Interviewer: What is the target?

Designer: A DUF2605 domain-containing protein from an unclassified Spirulina, possibly just one domain of it. The site is mostly helical, with exposed leucines and aromatic side chains alongside some acidic ones.

Interviewer: The target sequence is: MRSPEPSELVPALLEPLLDDFLYWFGQSIDRLETAPLAFMDAAEQQQLLQSIQTAVQEVRSAKALLQATGVGVAPETLATWHHWVMQGWHVAQQQRSAESASGDDNIQQQ

The starting nanobody, numbered sequentially along its chain, is: QVQLVETGGGLVQTGGSLRLSCKASGRVLSRLIAGWFRQAPGKERDFVAKISFLRDKTTYADSVKGRFTISRDNASNMVYLLMNNLKPEDTAVYYCAAIAFSLDDDGRPVASIYWGQGTQVTVSS

Predicted complex (target, then binder):
């Protein structure tokens, strides 16, 4: 038996992961474009939106290259895209928390 | 650095069941996607099943759909492949693979693909 070369089997796991990134980036872009978020500085919101939009283009390019050639993605680049997914999730969590706090008529209980 | 180790392979009769286990050890911050692949003698390594941690979604090769189930246990850093109704054509070395988030030597986050060394599954007639 020979160990597989990572580049030969990389598309089977990497391409679905790139699709996962694109899915979450889309969710985050929709959220950040819809309205100013009261819990974020406007410049920070714009910078985050632009970073995620850039990441979408990078992932699309990487996916096209992977499909055409089988060439993978650098580990640091994957980590950066994962960071942007997590930043989008953090914003979503903050939005849910802010909405619960502003509906403070649920102070109880119970 | 992350290591994947498969266990649970062996010899089983046609129609039998096995559960393969894949443990991720080392400095694993999070797993992003994991899968099982297999290689029969003289054949290329083929996809069997995968699970996306980011979307909690499973996908199967047509040849195993309805017979195999991929699952995970986050508390133990395990991924499983439950193989039911095994057939002689399922005989192969089974490999676990994952893309996982970890730290490099400088403490910076990286996401890399890792492979286990494989476990033999032999299905007798």
């Amino acid at each position: 038996m020979r160990s597989p070369e990572p580049s030969e089997l990389v598309p089977a796991l990497l391409e679905p992961l790139l699709d996962d990134f694109l899915y979450w980036f889309g969710q985050s872009i929709d959220r950040l474009e819809t309205a100013p978020l009261a819990f974020m500085d406007a410049a920070e919101q714009q910078q985050l939106l632009q970073s995620i939009q850039t990441a979408v283009q990078e992932v699309r390019s990487a996916k096209a290259l992977l499909q055409a050639t089988g060439v993978g993605v650098a580990p640091e680049t994957l980590a950066t895209w994962h960071h942007w997914v997590m930043q989008g999730w953090h914003v979503a969590q903050q939005q849910r928390s802010a909405e619960s706090a502003s509906g403070d008529d649920n102070i109880q209980q119970q | 650095q992350v290591q994947l180790v498969e266990t649970g392979g062996g010899l089983v009769q046609t129609g039998g069941s096995l559960r393969l286990s894949c443990k991720a050890s080392g400095r694993v911050l999070s797993r992003l996607i994991a899968g099982w692949f297999r290689q029969a003698p003289g054949k290329e390594r083929d996809f069997v099943a995968k699970i996306s941690f980011l979307r909690d979604k499973t996908t199967y090769a047509d040849s195993v759909k309805g017979r195999f189930t991929i699952s995970r246990d986050n508390a133990s850093n395990m991924v499983y492949l439950l193989m039911n109704n095994l057939k002689p054509e399922d005989t192969a070395v089974y490999y676990c693979a994952a893309i996982a988030f970890s730290l490099d030597d400088d403490g910076r986050p990286v996401a890399s693909i890792y492979w286990g060394q494989g476990t033999q599954v032999t299905v007798s007639s």

What is the evidence?

Designer: Nothing here is measured; a model predicts every structure and every effect on binding. Each round changes the binder and is compared with the incumbent, the best design so far.

Interviewer: What about tryptophan in place of Ile33 and tyrosine in place of Arg55?

Designer: Ile33, in CDR1, rests on target Leu13 and Pro16. Arg55, in CDR2, forms a salt bridge with target Asp20 and lies against Tyr23 and Trp24. The pair is predicted to diminish binding sharply. No reliable pose emerges; added bulk or lost charge could be responsible.

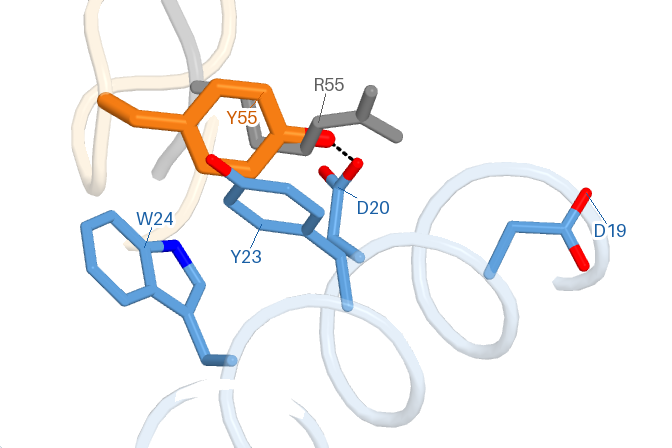
Tyrosine in place of Arg55 near target Asp20, Tyr23 and Trp24, with the old side chain gray, the new one orange and target residues blue. Throughout, dashed lines are the polar contacts of just the one model drawn; the text follows the consensus of the predictions, so the two can differ.

Interviewer: And threonine in place of Ile33, with isoleucine in place of Ala111?

Designer: Ala111, in CDR3, touches target Leu78 and makes a backbone hydrogen bond with Pro75. Predicted affinity is far lower. Ile111 adds target Ala79 but lacks that bond, while the smaller, polar Thr33 only grazes Leu13 and Pro16. This round cannot separate their effects.

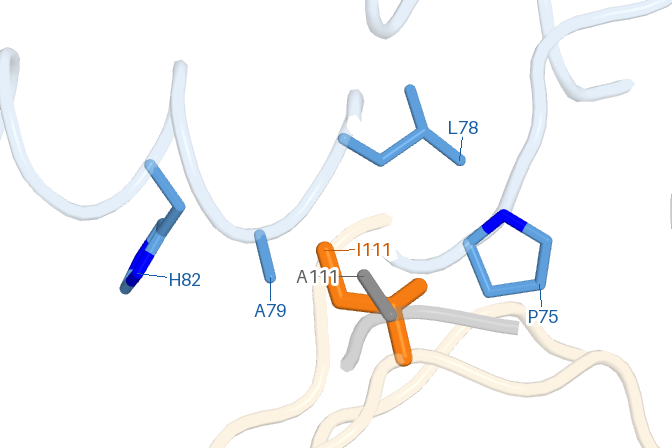
Isoleucine in place of Ala111, with target Pro75, Leu78 and Ala79.

Interviewer: Isoleucine in place of Val110?

Designer: This CDR3 valine meets target Pro75 and Glu76. Predicted affinity is about the same, so the incumbent stays. Isoleucine touches only Pro75, and its extra carbon apparently adds nothing useful.

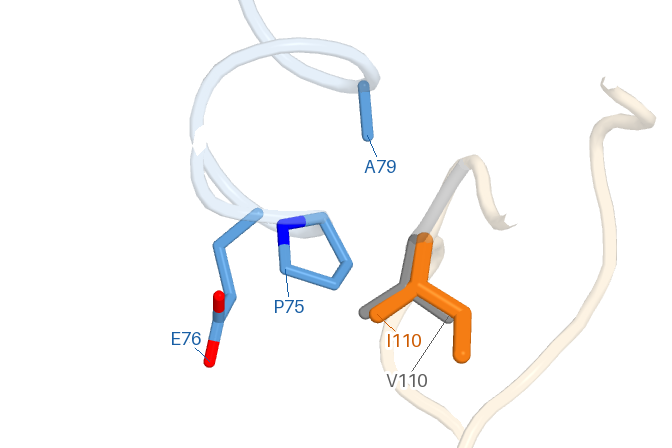
Isoleucine in place of Val110, beside target Pro75 and Glu76.

Interviewer: How about glutamate in place of Arg55?

Designer: That replaces the salt-bridge partner of target Asp20, and the calculation strongly disfavors it. No dependable pose results, plausibly because two negative charges would face each other.

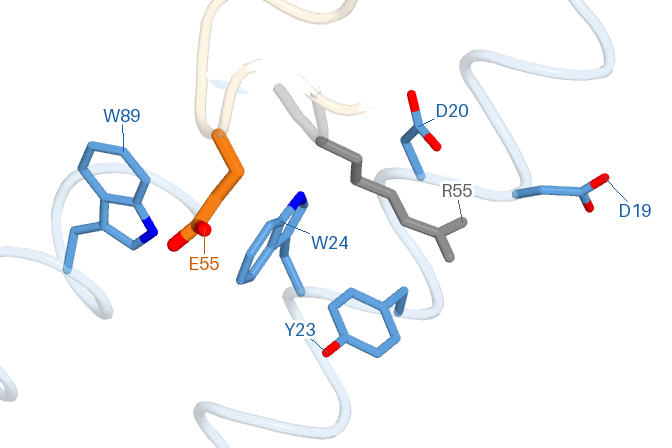
Glutamate in place of Arg55, near target Asp20, Tyr23 and Trp24.

Interviewer: Lysine in place of Leu54, plus leucine in place of Pro109?

Designer: Leu54, in CDR2, nestles against target Asp20, Phe21 and Trp89, with a backbone hydrogen bond to Trp24. Pro109, in CDR3, skims target Ala79. Predicted affinity is much lower, and the placement is uncertain. Lysine may suit the aromatic patch poorly, or losing proline may loosen the loop.

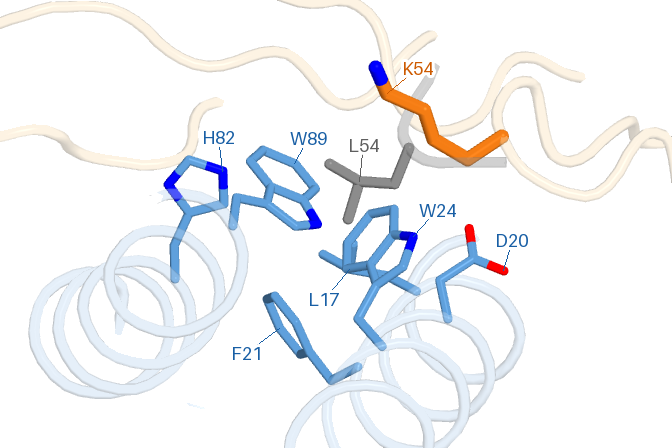
Lysine in place of Leu54, among target Asp20, Phe21, Trp24 and Trp89.

Interviewer: What does phenylalanine in place of Ile99 do?

Designer: Ile99, in CDR3, sits among target Leu13, Leu14 and Leu17. The change is predicted to diminish binding greatly. The model finds no convincing pose, suggesting that a rigid ring fits badly there.

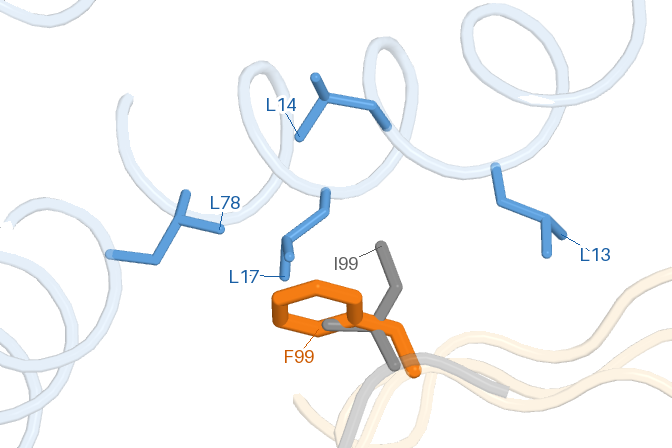
Phenylalanine in place of Ile99, with target Leu13, Leu14 and Leu17.

Interviewer: Leucine in place of Gly35, and tryptophan in place of Phe101?

Designer: Gly35, in CDR1, brushes target Leu13, while Phe101, in CDR3, contacts target Ala79 and His82. The pair is heavily disfavored by the calculation, with no trustworthy pose. Both add bulk, so either might crowd the interface.

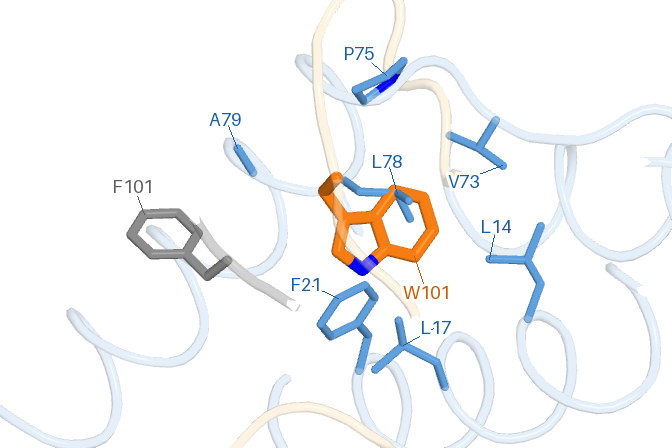
Tryptophan in place of Phe101, overlaid on the earlier design's pose near target Leu17, Leu78 and Ala79.

Interviewer: And valine in place of Leu54?

Designer: Leucine's neighbors again include target Phe21 and Trp89. Predicted affinity is far lower, and the pose is unresolved. Valine is hydrophobic too, so leucine's reach and shape probably matter.

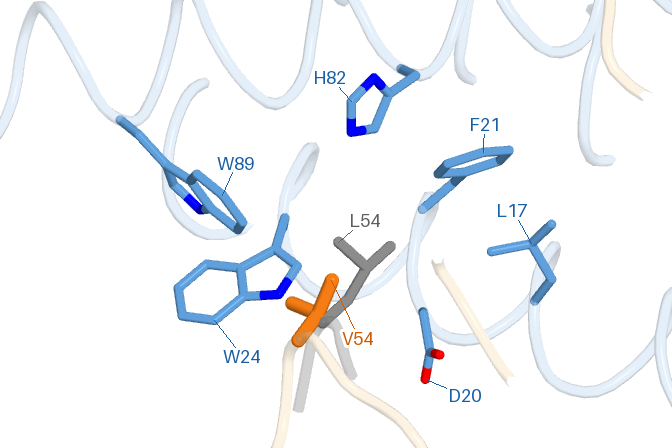
Valine in place of Leu54, overlaid on the earlier design's pose beside target Phe21, Trp24 and Trp89.

Interviewer: Methionine in place of Ile99, with valine in place of Ile113?

Designer: Ile99 meets the target's leucine cluster, and Ile113, also in CDR3, touches target Val10. Together the changes are predicted to diminish binding. Methionine keeps the leucine contacts, but Val113 hardly reaches Val10 and binder Ala111 loses its backbone bond. CDR3 may sit less well, through either change.

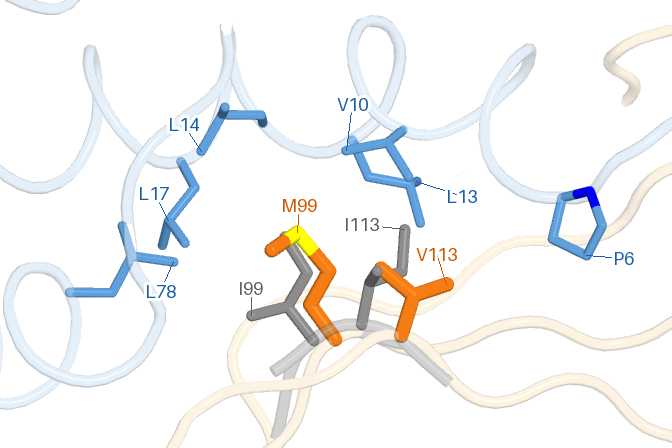
Methionine in place of Ile99 and valine in place of Ile113, with target Val10, Leu13, Leu14 and Leu17.

Interviewer: Threonine in place of Ser52?

Designer: Ser52, in CDR2, hydrogen-bonds to target Asp20. The calculation strongly disfavors the change. Threonine keeps the bond and presses against Pro16 and Asp20, while binder Ile99 loses target Leu14. The extra methyl may nudge the binder out of position.

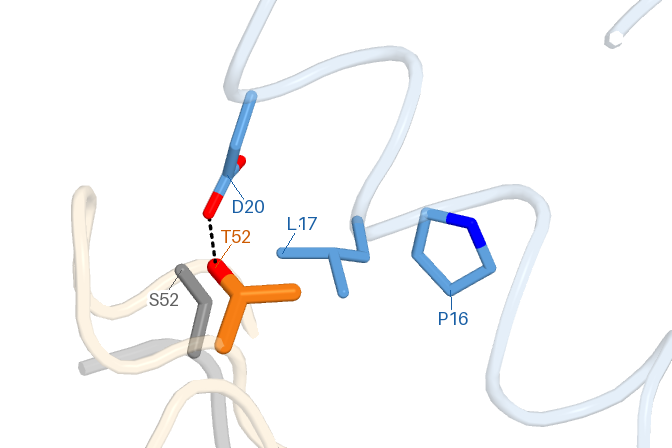
Threonine in place of Ser52, next to target Pro16 and Asp20.

Interviewer: Lysine in place of Arg55, and proline in place of Ala98?

Designer: Arg55 pairs with target Asp20, and Ala98, in CDR3, has marginal contact with target Leu13. Predicted affinity is much lower, with no settled pose. Lysine keeps the charge but lacks arginine's flat, multi-bonding tip, and proline could distort the backbone; either might explain it.

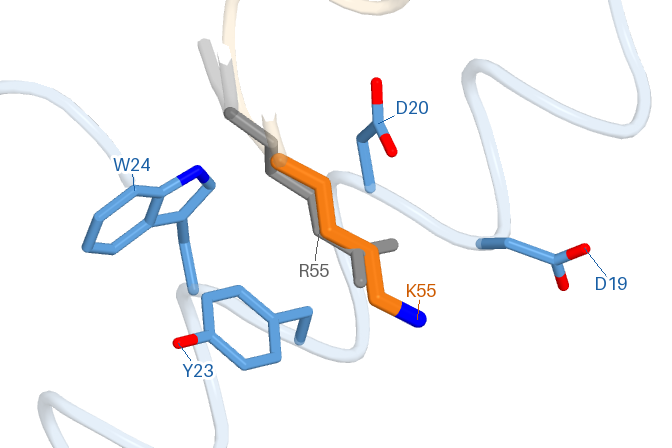
Lysine in place of Arg55, near target Asp20, Tyr23 and Trp24.

Interviewer: What about isoleucine in place of Ala111 alone?

Designer: The alanine touches target Leu78 and bonds to Pro75. This change is predicted to boost binding and gives a new incumbent. Isoleucine keeps the backbone bond and extends to Ala79 and His82, which binder Phe101 relinquishes. It probably fills that patch better, which points to Thr33 as the liability in the earlier pairing.

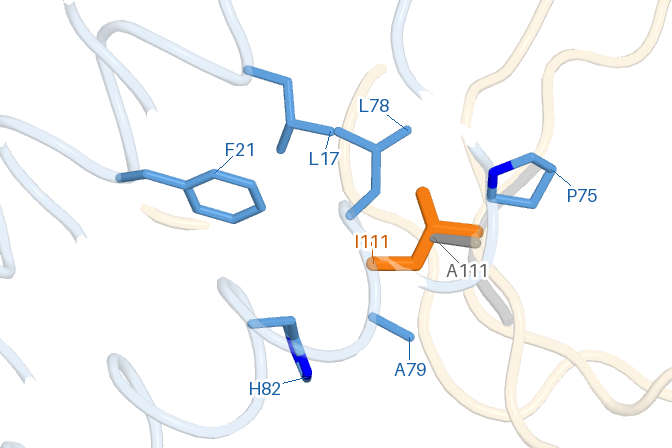
Isoleucine in place of Ala111, with target Pro75, Leu78, Ala79 and His82.

Interviewer: Isoleucine in place of Leu32?

Designer: Leu32, in CDR1, leans on target Leu17 and His82. Predicted affinity is far lower than the incumbent's. Isoleucine touches the same residues, so the contacts don't explain the drop.

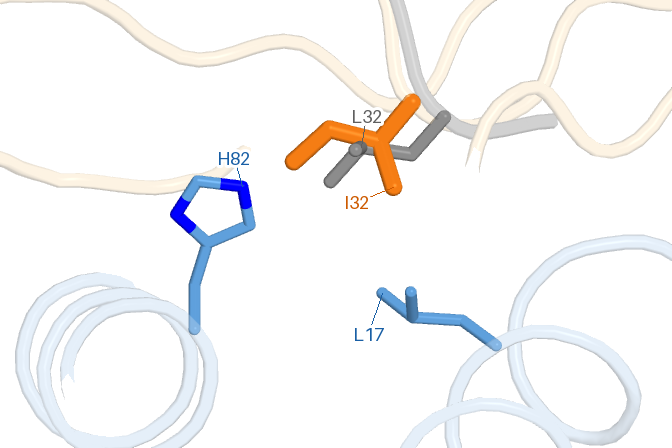
Isoleucine in place of Leu32, beside target Leu17 and His82.

Interviewer: Isoleucine in place of Lys57, with alanine in place of Ile113?

Designer: Lys57, in CDR2, has no lasting target contact, while Ile113 rests on target Val10. The calculation favors the pair, and both carry forward. The pose shifts: Ala113 touches target Glu5 and Val10 and makes a backbone hydrogen bond with Glu5. A small side chain may let the backbone approach, though Ile57, still without steady contact, could contribute indirectly.

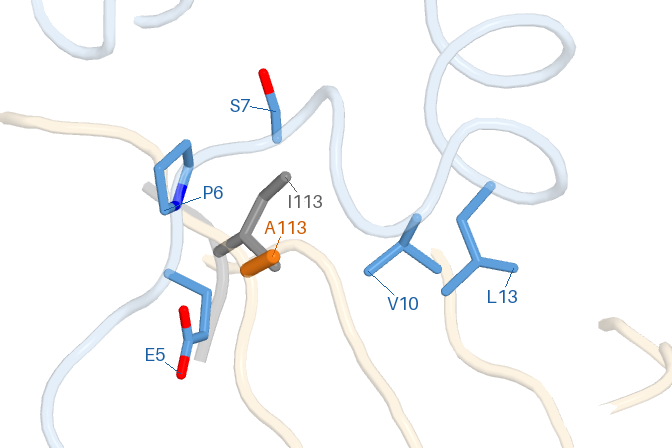
Alanine in place of Ile113, near target Glu5 and Val10.

Interviewer: Isoleucine in place of Arg31, and valine in place of Ile111?

Designer: Arg31, in CDR1, makes no stable target contact. Ile111 bonds to target Pro75 and covers Leu78, Ala79 and His82. Predicted affinity is higher, so both join the incumbent. Val111 gives up only His82, binder Phe101 gains target His82 and Met86, and Ile31 remains off the interface. Valine may leave room for the ring, but neither change is isolated.

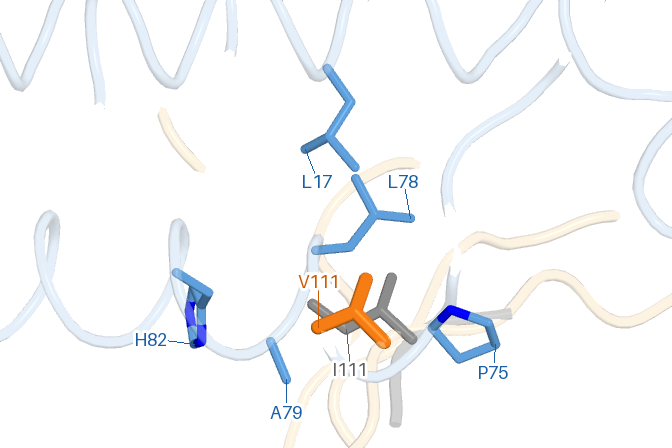
Valine in place of Ile111, with target Pro75, Leu78, Ala79 and His82.

Interviewer: And isoleucine in place of Val110 on this incumbent?

Designer: Val110 now contacts just target Pro75. Predicted affinity is essentially unchanged, and valine stays. Isoleucine makes the same contact, so this position seems to tolerate either.

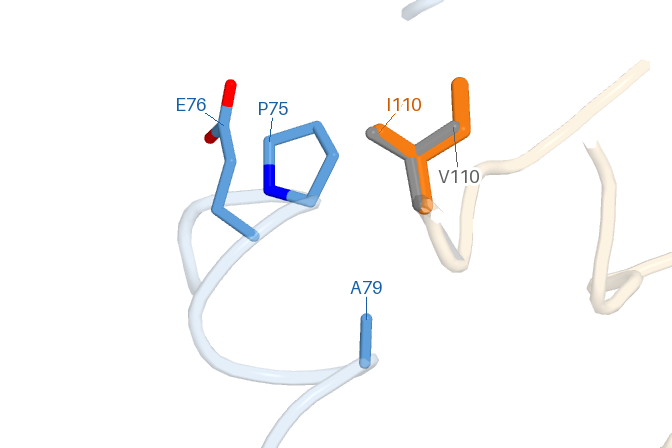
Isoleucine in place of Val110, beside target Pro75 and Glu76.

Interviewer: Glutamate in place of Arg55, with alanine in place of Val111?

Designer: Arg55 holds target Asp20, and Val111 meets Pro75, Leu78 and Ala79. The pair is predicted to diminish binding severely. Glu55 retains only Trp24, Ala111 only Leu78, and binder Leu54 loses Phe21 and its backbone bond. Charge repulsion probably contributes, given glutamate's earlier result alone.

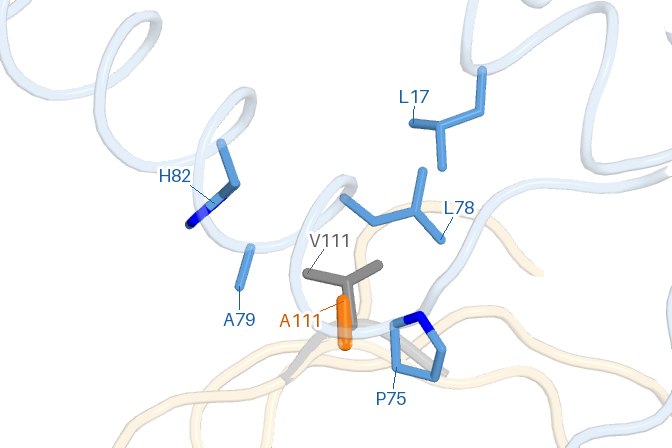
Alanine in place of Val111, near target Pro75, Leu78 and Ala79.

Interviewer: Tyrosine in place of Ser52, and leucine in place of Ala113?

Designer: Ser52 bonds to target Asp20, while Ala113 now only grazes target Leu9. The calculation strongly disfavors this pair and yields no credible pose. Tyrosine may overfill a spot where even threonine seems too large, though leucine could share the blame.

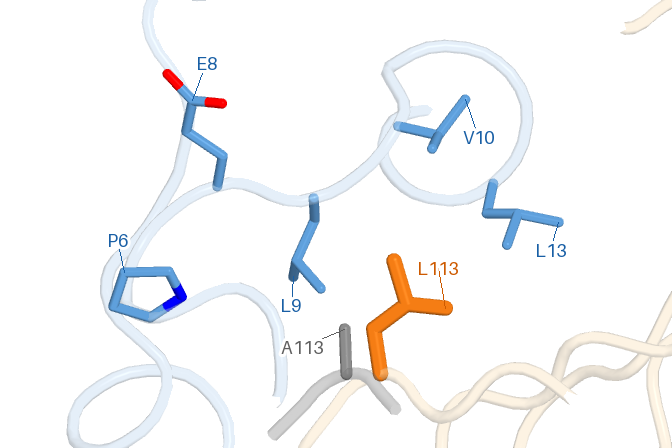
Leucine in place of Ala113, near target Leu9, Val10 and Leu13.

Interviewer: Which design comes out best?

Designer: The one carrying Ile31, Ile57, Val111 and Ala113. Its predicted affinity is far higher than the starting design's, and its modelled interface is confident.

Its sequence is: QVQLVETGGGLVQTGGSLRLSCKASGRVLSILIAGWFRQAPGKERDFVAKISFLRDITTYADSVKGRFTISRDNASNMVYLLMNNLKPEDTAVYYCAAIAFSLDDDGRPVVSAYWGQGTQVTVSS

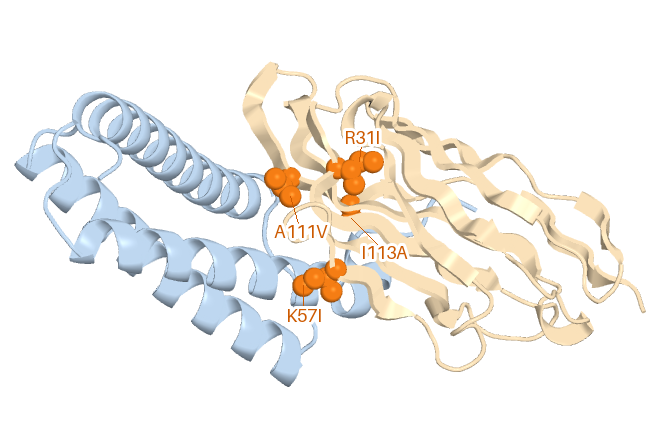
The whole final complex, with the target pale blue, the binder pale orange and side chains that differ from the start as orange spheres.

Interviewer: So what does this target want?

Designer: The predictions favor closely fitted hydrophobic side chains over target Leu9 through Leu17: binder Leu32, Ile33 and Ile99, supported by framework Phe37 and Trp115. Around target Asp20, they favor a small hydrogen-bonding serine at binder position 52, arginine at 55 for the salt bridge, and leucine at 54 against the aromatic rings.

Along target Pro75 to Met86, they favor binder Phe101 and valine or isoleucine at 111, with its backbone bond intact. Position 110 accepts either of those residues. Alanine at 113 and isoleucines at 31 and 57 are supported only in combination.

Avoid negative charge facing target Asp20, a ring at binder position 99 and extra bulk at 52. Even conservative changes at 32 and 54 are predicted to diminish binding sharply, so shape appears to matter as much as hydrophobicity.